# Fitting a nanobody to a barrier-to-autointegration factor-like protein

How does a binder grip a surface made largely of oily side chains, spread over helices and loops, with backbone groups exposed between them? It has to shield the nonpolar parts from water without crowding them or stranding polar atoms. Here the surface belongs to a barrier-to-autointegration factor-like protein from Cololabis saira, and the binder is a 118-residue nanobody (VHH). All structures and outcomes below are computed, and none has been tested by experiment.

Target sequence, possibly one domain of the protein: MADDTKKHRAFVAELMWSKPVTALPGIGEKKLGKNLRTQGFTRASAVLGHFVQMGRDPEKFKKWLKDDIRAKIHQADLCTRALVEWCDAFL

Starting nanobody: QVKLEESGGGLVQAGGSLRLSCAASGRTSSIRIAGWFRQTPGKERELVAAIVAKSDSTHYADSVKGRFTISRDNAKSTVYLQMNSLKPEDTAVYYCAALDAIDIEYYWGPGTQVTVSS

Folding the sequences together gives this model.
Amino acid sequence: MADDTKKHRAFVAELMWSKPVTALPGIGEKKLGKNLRTQGFTRASAVLGHFVQMGRDPEKFKKWLKDDIRAKIHQADLCTRALVEWCDAFL
Amino acid sequence: QVKLEESGGGLVQAGGSLRLSCAASGRTSSIRIAGWFRQTPGKERELVAAIVAKSDSTHYADSVKGRFTISRDNAKSTVYLQMNSLKPEDTAVYYCAALDAIDIEYYWGPGTQVTVSS
Repeated sequence: MADDTKKHRAFVAELMWSKPVTALPGIGEKKLGKNLRTQGFTRASAVLGHFVQMGRDPEKFKKWLKDDIRAKIHQADLCTRALVEWCDAFL
Repeated sequence: QVKLEESGGGLVQAGGSLRLSCAASGRTSSIRIAGWFRQTPGKERELVAAIVAKSDSTHYADSVKGRFTISRDNAKSTVYLQMNSLKPEDTAVYYCAALDAIDIEYYWGPGTQVTVSS
């Protein structure tokens, strides 16, 4: 929990220009990071672009994470909440 | 498309000041973040300063806080970096960067050299 909160704060406070997908809350190296890279998402900004392309709709994006990237519910929630907050602050 | 062009770089003695300018042209209304990065040979580009269009909030690298100031002029689509109390370690190529909300991509200028002599 403390690590999730710390990772969340770091992500939403910073520009995202070259960060890897594992900078996204809920996304680790072994499973979800690998799955995202297999789908062609190597940087956090590409995942953000996909979120924006989906209309910044949290429910559509969480479903994509769960169905296509195989995230568990908690992981999808962490990632989605971070992207929503990032977009609210920067877009 | 967004096109960025830096100016104001050059040679300056330690302790001196420089002001960098970054003029943006093209589809500038969709820019949401603008800022400055720098790069020395063999190292990755590092963030120096950024300004967020929505809130006017500013972000600085720890190494430049209190010495550098980022600002913008929306009417001219220009972002500035005032660099004071320059140190030899500030020597780098400085790149202007902008994030476009439509593409979620960073656009980059060609860079301008800043050299701080001791």

Numbering runs sequentially along each chain and follows no antibody scheme. Each round mutates the working design, meaning the best nanobody so far, and is compared with it. CDR1, CDR2 and CDR3 are the nanobody's variable loops.

## 1. Ala97→Val

Binder Ala97, in CDR3, has no steady contact with the target. Does Ala97→Val reduce the binder's affinity?

No, it raises the predicted affinity, and Val97 enters the working design. The valine packs on target Trp17, as binder Leu47 now does, and binder Tyr106 gains a hydrogen bond to that tryptophan's backbone. Fuller enclosure of the large indole ring probably explains the gain.

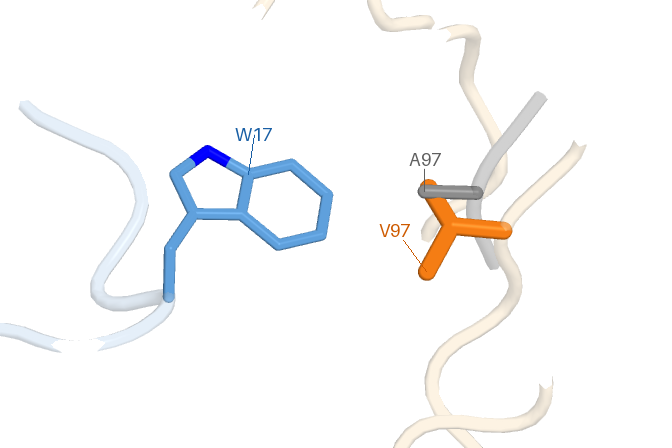
Ala97→Val beside target Trp17, with the old side chain gray, the new one orange and target residues blue. The close-ups each come from a single predicted structure, whose polar contacts are dashed; the text counts only contacts that most of the models share.

## 2. Val52→Ile

Binder Val52, in CDR2, rests against target Phe90. Would Val52→Ile be considered an affinity-maturing change?

No, predicted affinity stays roughly flat, so valine remains. Isoleucine keeps the Phe90 contact and also reaches target Leu15. There seems to be room for the extra carbon but little reward for it.

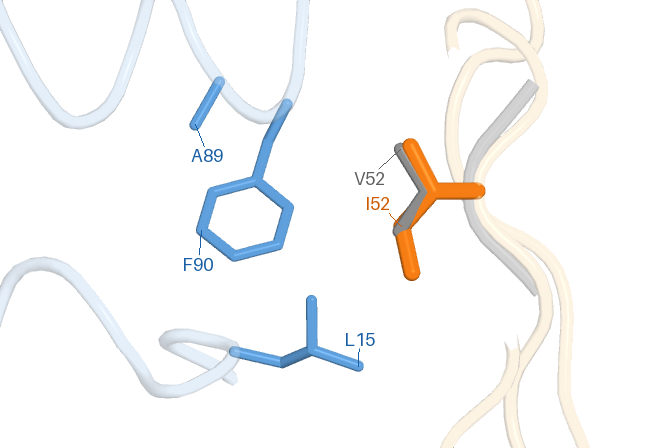
Val52→Ile with target Leu15, Ala89 and Phe90.

## 3. Val52→Ala + Ile102→Ala

Binder Val52 packs on target Phe90, while binder Ile102, in CDR3, only grazes the target's own Val52. How would Val52→Ala + Ile102→Ala change engagement with the target?

It greatly weakens predicted engagement, and both mutations are dropped. The complex can no longer be modelled with confidence. Lost cover over Phe90 or lost support within CDR3 could be responsible, but the two cannot be separated here.

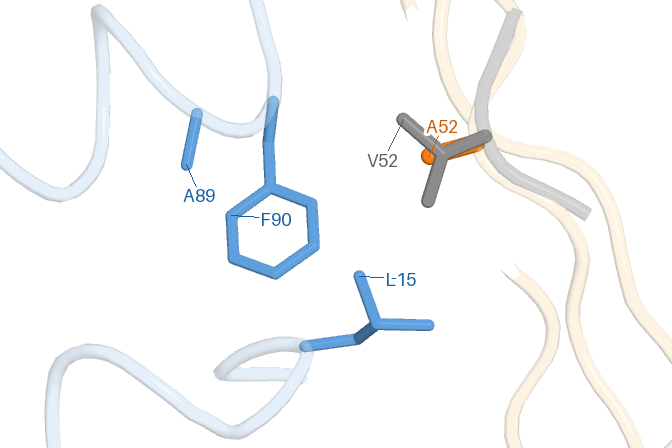
Binder Val52→Ala with target Leu15, Ala89 and Phe90.

## 4. Tyr106→Leu

Binder Tyr106, in CDR3, packs on target Trp17 and hydrogen-bonds to its backbone. Does Tyr106→Leu reduce affinity?

Yes, it reduces the modelled affinity, so tyrosine stays. Leucine still meets Trp17, and binder His59 picks up target Phe90, but the hydrogen bond is gone. An aliphatic side chain probably cannot replace a flat ring with a polar tip.

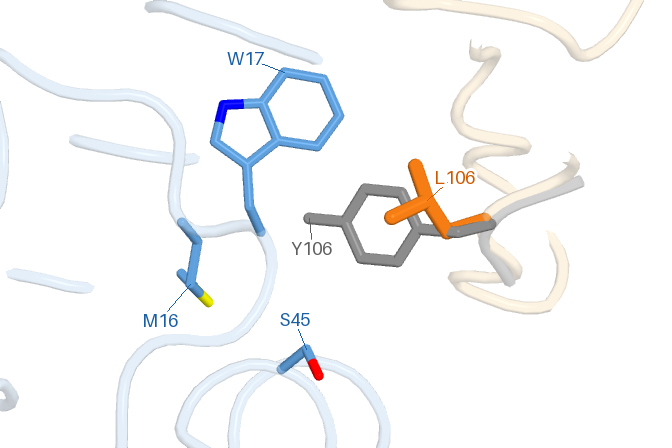
Tyr106→Leu with target Met16, Trp17 and Ser45.

## 5. Arg32→Tyr

Binder Arg32, in CDR1, lies against target Leu91 and hydrogen-bonds to its backbone. Would Arg32→Tyr count as affinity maturation?

No, it severely erodes predicted affinity, and arginine is kept. No reliable binding arrangement emerges, leaving no new contacts to inspect. Leu91 ends the target chain as modelled, and a flexible, positive side chain may suit that terminus better than a rigid ring.

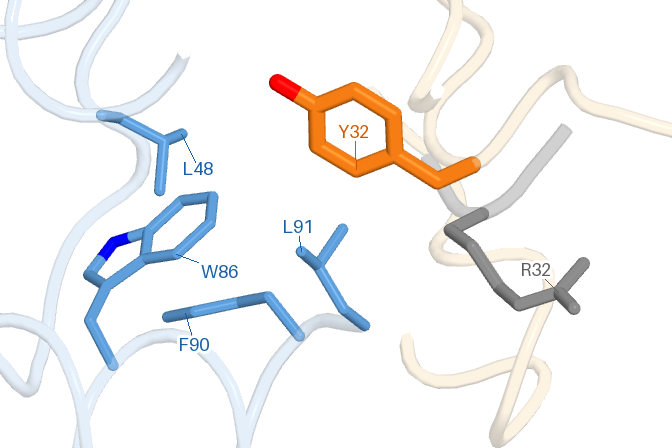
Arg32→Tyr with target Leu48, Trp86, Phe90 and Leu91.

## 6. Ala101→Gly

Binder Ala101, in CDR3, just brushes target Val52 and Leu91. How would Ala101→Gly change engagement?

It strengthens predicted engagement, and Gly101 joins the working design. Glycine is equally peripheral, but binder Ile104 recovers a contact with target Leu91 that it had in the starting design. Glycine allows backbone angles that alanine disfavors, which may help the loop settle.

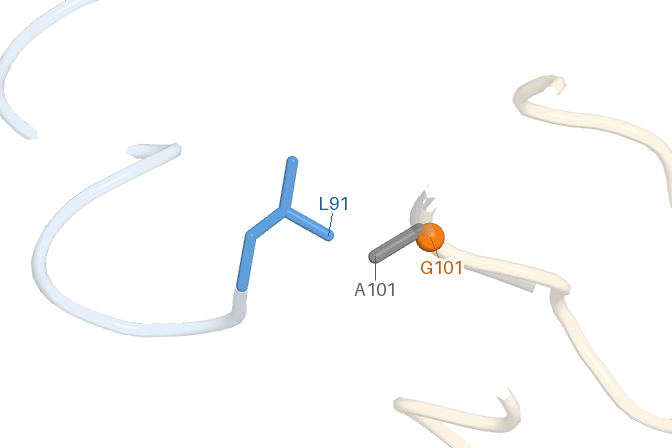
Ala101→Gly near target Leu91.

## 7. Tyr106→Gln

Binder Tyr106 still packs on target Trp17 and bonds to its backbone. Does Tyr106→Gln reduce affinity?

Yes, predicted affinity falls sharply, and the mutation is discarded. Yet glutamine keeps both interactions. Elsewhere, binder Leu99 gains target Trp17 and binder His59 loses target Leu15. These contacts do not explain so large a drop, though with the leucine result they suggest that the aromatic ring itself matters.

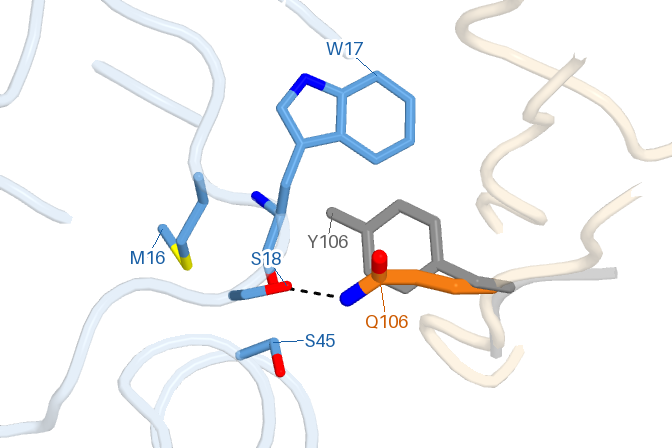
Tyr106→Gln with target Met16, Trp17, Ser18 and Ser45.

## 8. Lys54→Arg + Gly101→Ala

Binder Lys54, in CDR2, hydrogen-bonds to the backbone of target Asp88, and binder Gly101 skims target Val52 and Leu91. Would Lys54→Arg + Gly101→Ala mature affinity?

No, the pair erodes predicted affinity and is set aside. Arginine keeps the hydrogen bond and adds packing on Leu91, while alanine stays marginal. Undoing the gain of round 6 could account for the loss, so arginine's own effect is unknown.

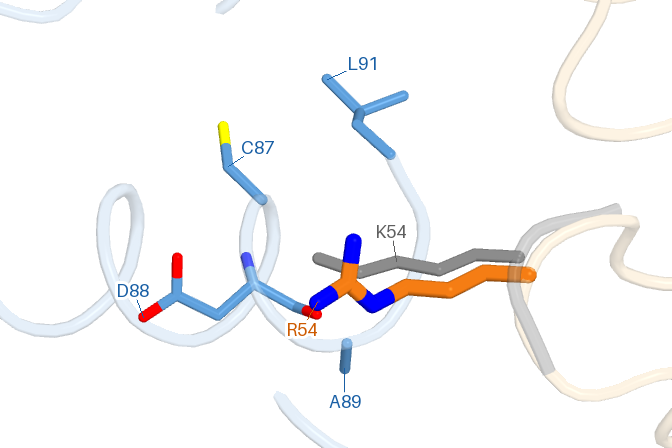
Lys54→Arg with target Cys87, Asp88, Ala89 and Leu91.

## 9. Ile104→Gly

Binder Ile104, in CDR3, sits against target Leu48, Gly49, Val52 and Leu91. How would Ile104→Gly change engagement?

It weakens modelled engagement, so isoleucine stays. Glycine makes only glancing contact with target Ser45, Gly49 and Val52. Binder Leu99 gains target Trp86, and binder Glu105 and the backbone of binder Asp103 form hydrogen bonds to target Gln53. These apparently cannot repay the lost nonpolar packing.

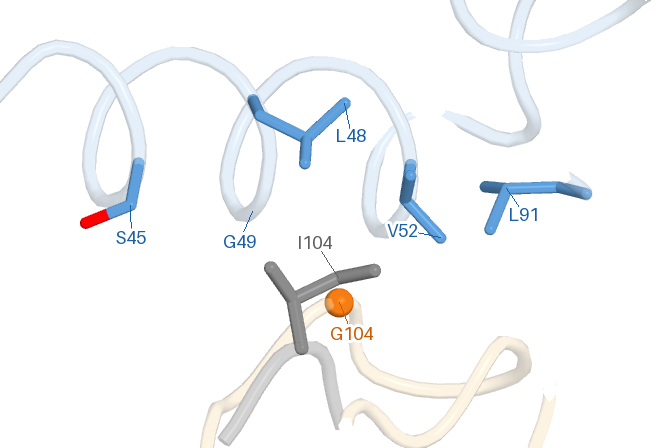
Ile104→Gly with target Ser45, Leu48, Gly49, Val52 and Leu91.

## 10. Ile104→Val

Binder Ile104 spans from target Leu48, Gly49 and Val52, all in a helix, to target Leu91. Does Ile104→Val reduce affinity?

Yes, it reduces predicted affinity and is not adopted. Valine holds the helix contacts but loses Leu91. Being one carbon shorter, it probably cannot bridge the whole patch.

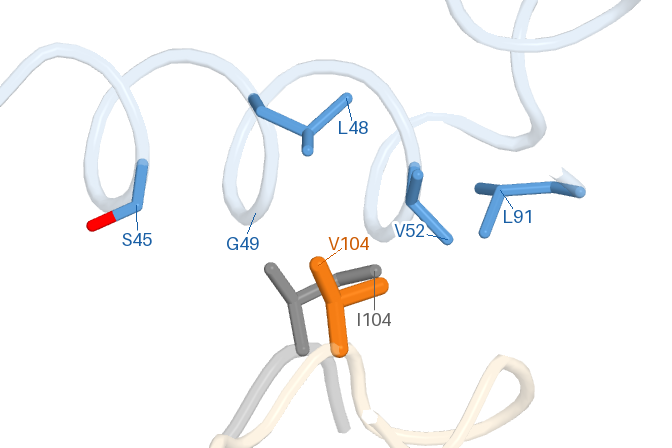
Ile104→Val with target Ser45, Leu48, Gly49, Val52 and Leu91.

## 11. Ser29→Phe + Val97→Asn

Binder Ser29, in CDR1, has no lasting target contact, and binder Val97 packs on target Trp17. Would Ser29→Phe + Val97→Asn be an affinity-maturing change?

Yes, it matures predicted affinity, and both mutations enter the working design. Phe29 also has no steady contact, while Asn97 still packs on Trp17. Binder Val52 gains target Leu15 as binder His59 loses it, and binder Lys54 gains target Phe90 and Leu91. The binder may be seating itself differently, but neither mutation can be credited alone.

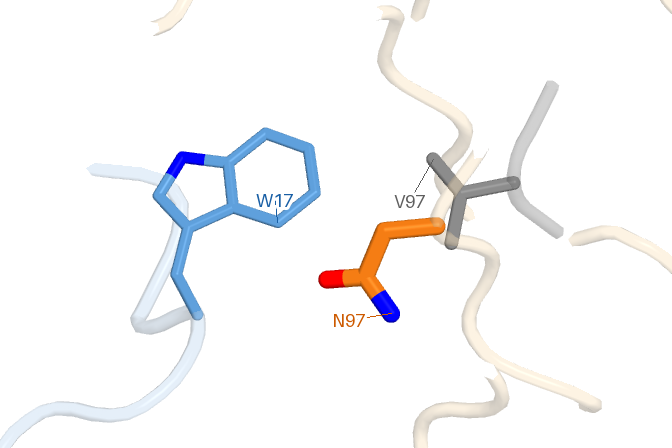
Val97→Asn beside target Trp17.

## 12. Tyr106→Gln

Binder Tyr106 now packs on target Trp17 and Ser45 and hydrogen-bonds to the backbone of target Leu15. How would Tyr106→Gln change engagement in this setting?

It weakens predicted engagement by a wide margin, and tyrosine stays. Glutamine retains only the Trp17 packing. Binder His59 gains target Leu15 and Phe90, but binder Val52 and Lys54 lose the contacts they gained in round 11. The ring may help position the wider interface.

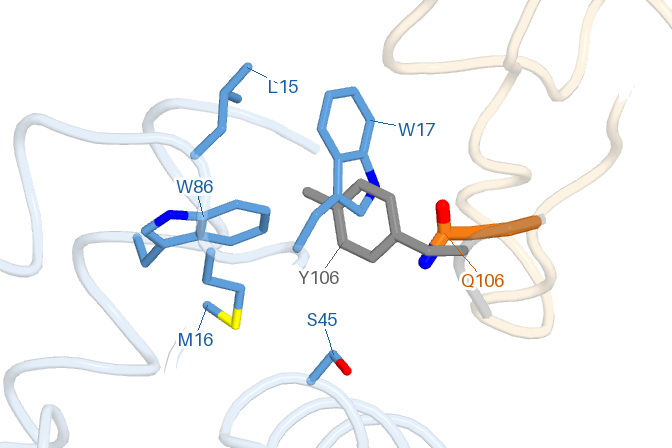
Tyr106→Gln with target Leu15, Met16, Trp17, Ser45 and Trp86.

## 13. Ile104→Gly

In the updated working design, binder Ile104 still covers target Leu48, Gly49, Val52 and Leu91. Does Ile104→Gly reduce affinity here?

Yes, computed affinity drops, and the mutation is left behind. Glycine hardly reaches the helix. Binder Leu99 takes up target Leu48 and Leu91, and the backbone of binder Asp103 bonds to target Gln53, but binder Lys54 leaves target Phe90 and Leu91. Neighbors seem to compensate only partly for the missing side chain.

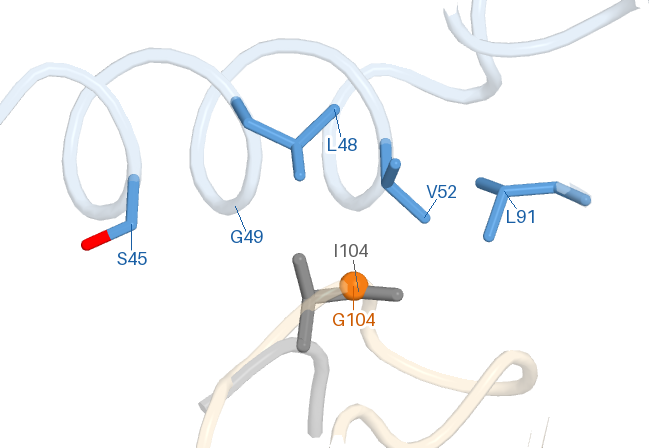
Ile104→Gly with target Ser45, Leu48, Gly49, Val52 and Leu91.

## 14. Ile104→Tyr

Binder Ile104 fits a branched aliphatic group against target Leu48, Gly49, Val52 and Leu91. Would Ile104→Tyr mature affinity?

No, it erodes predicted affinity, so isoleucine remains. Tyrosine packs on Gly49, Val52 and Leu91 but misses Leu48. Shape probably matters here as well as size, and a flat ring follows this surface less closely.

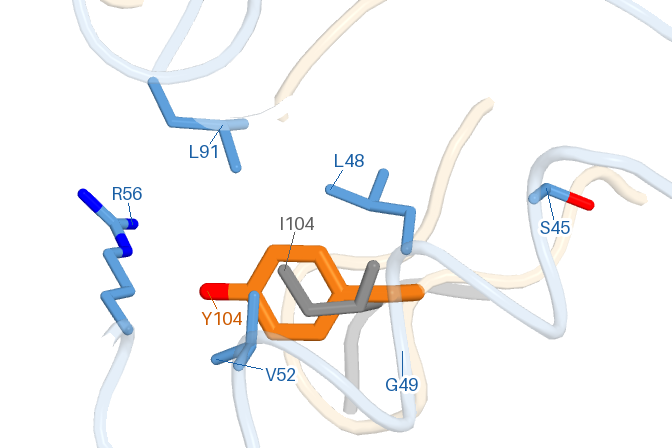
Ile104→Tyr with target Ser45, Leu48, Gly49, Val52, Arg56 and Leu91.

## 15. Ile104→Gly + Tyr106→Gln

Binder Ile104 covers the patch around target Leu48, while binder Tyr106 contacts target Leu15, Trp17 and Ser45. How would Ile104→Gly + Tyr106→Gln change engagement?

It greatly weakens predicted engagement, and neither mutation is kept. Glycine grazes target Gly49 and Val52, and glutamine holds only Trp17. Binder Asp103 and Glu105 bond to target Gln53 and binder His59 meets Leu15, but binder Val52 and Lys54 lose their round 11 gains. The result fits the single mutations, of which Tyr106→Gln already causes a large loss.

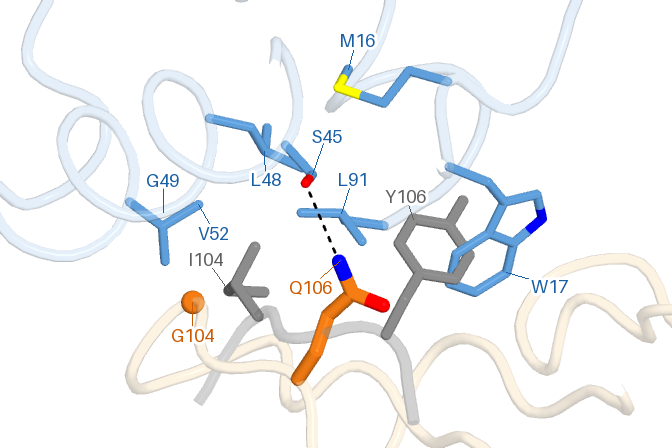
Ile104→Gly + Tyr106→Gln with target Met16, Trp17, Ser45, Leu48, Gly49, Val52 and Leu91.

## 16. Ala98→Val

Binder Ala98, in CDR3, makes no persistent contact with the target. Does Ala98→Val reduce affinity?

No, it leaves predicted affinity about as it is, and alanine stays. Valine finds no steady contact either, so its added bulk presumably covers nothing on the target.

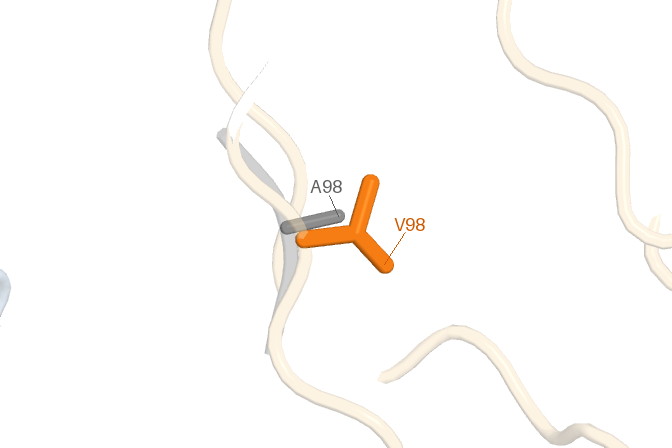
Ala98→Val, with no target residue close enough to be drawn.

## 17. Ala34→Val

Binder Ala34, in CDR1, lightly touches target Trp17. Would Ala34→Val be considered affinity-maturing?

No, it erodes predicted affinity and is dropped. Valine has no steady target contact. Binder Ala50 loses Trp17, binder Val52 loses target Leu15 and binder Lys54 loses target Phe90, although binder His59 gains Leu15 and binder Tyr106 bonds to the Trp17 backbone. The larger side chain may disturb how its neighbors meet the target.

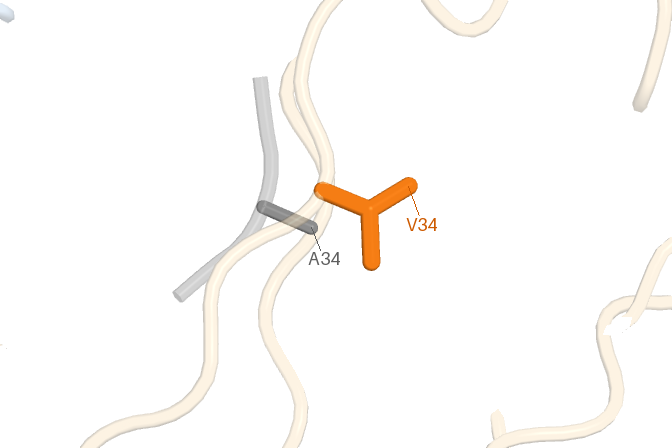
Ala34→Val, with no target residue near enough to be shown.

## 18. Ile104→Thr

Binder Ile104 offers pure hydrocarbon to target Leu48, Gly49, Val52 and Leu91. How would Ile104→Thr change engagement?

It weakens predicted engagement, and isoleucine is retained. Like valine, threonine keeps the helix contacts and loses Leu91. Short reach is the likely cause, and its hydroxyl may also suit this oily patch poorly.

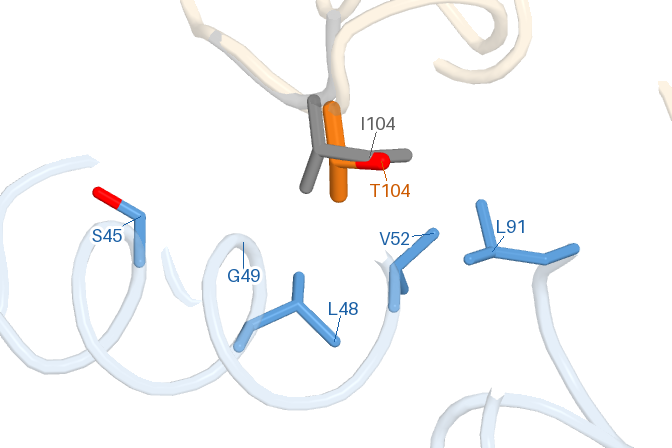
Ile104→Thr with target Ser45, Leu48, Gly49, Val52 and Leu91.

## The best design

The best nanobody is the working design from round 11, which differs from the start by Ser29→Phe + Ala97→Asn + Ala101→Gly. It is predicted to bind far better than the start, although confidence in its modelled interface is only moderate.

Final sequence: QVKLEESGGGLVQAGGSLRLSCAASGRTFSIRIAGWFRQTPGKERELVAAIVAKSDSTHYADSVKGRFTISRDNAKSTVYLQMNSLKPEDTAVYYCNALDGIDIEYYWGPGTQVTVSS

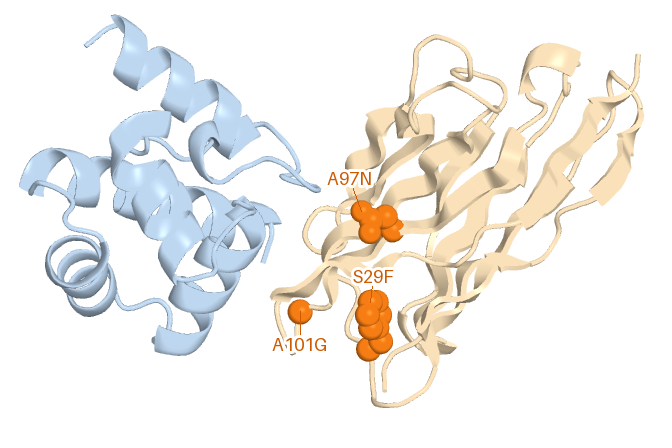
The final complex, with the target pale blue, the binder pale orange and side chains that differ from the start as orange spheres.

## What this target wants from a binder

The predictions favor enclosing target Trp17, here with binder Ile33, Phe37, Leu47, Ala50, Asn97 and Tyr106. Position 106 does best with tyrosine, which combines an aromatic face with a hydrogen bond to the target backbone. Position 97 appears to benefit from reaching the tryptophan, with valine or, alongside Phe29, asparagine.

For target Leu48, Gly49, Val52 and Leu91, the predictions favor isoleucine at binder position 104, with glycine nearby at 101. Target Leu15, Trp86 and Phe90 take nonpolar cover from binder Ile33, Leu99 and either valine or isoleucine at 52. Long, positive side chains sit at the target's chain end: binder Lys54 bonds to the Asp88 backbone, and binder Arg32 packs on Leu91, though without its original hydrogen bond.

In the binder, the predictions argue against leucine or glutamine at 106, smaller or aromatic residues at 104, tyrosine at 32, valine at 34, and trimming 52 and 102 together. New hydrogen bonds to target Gln53 do not make up for lost packing at 104.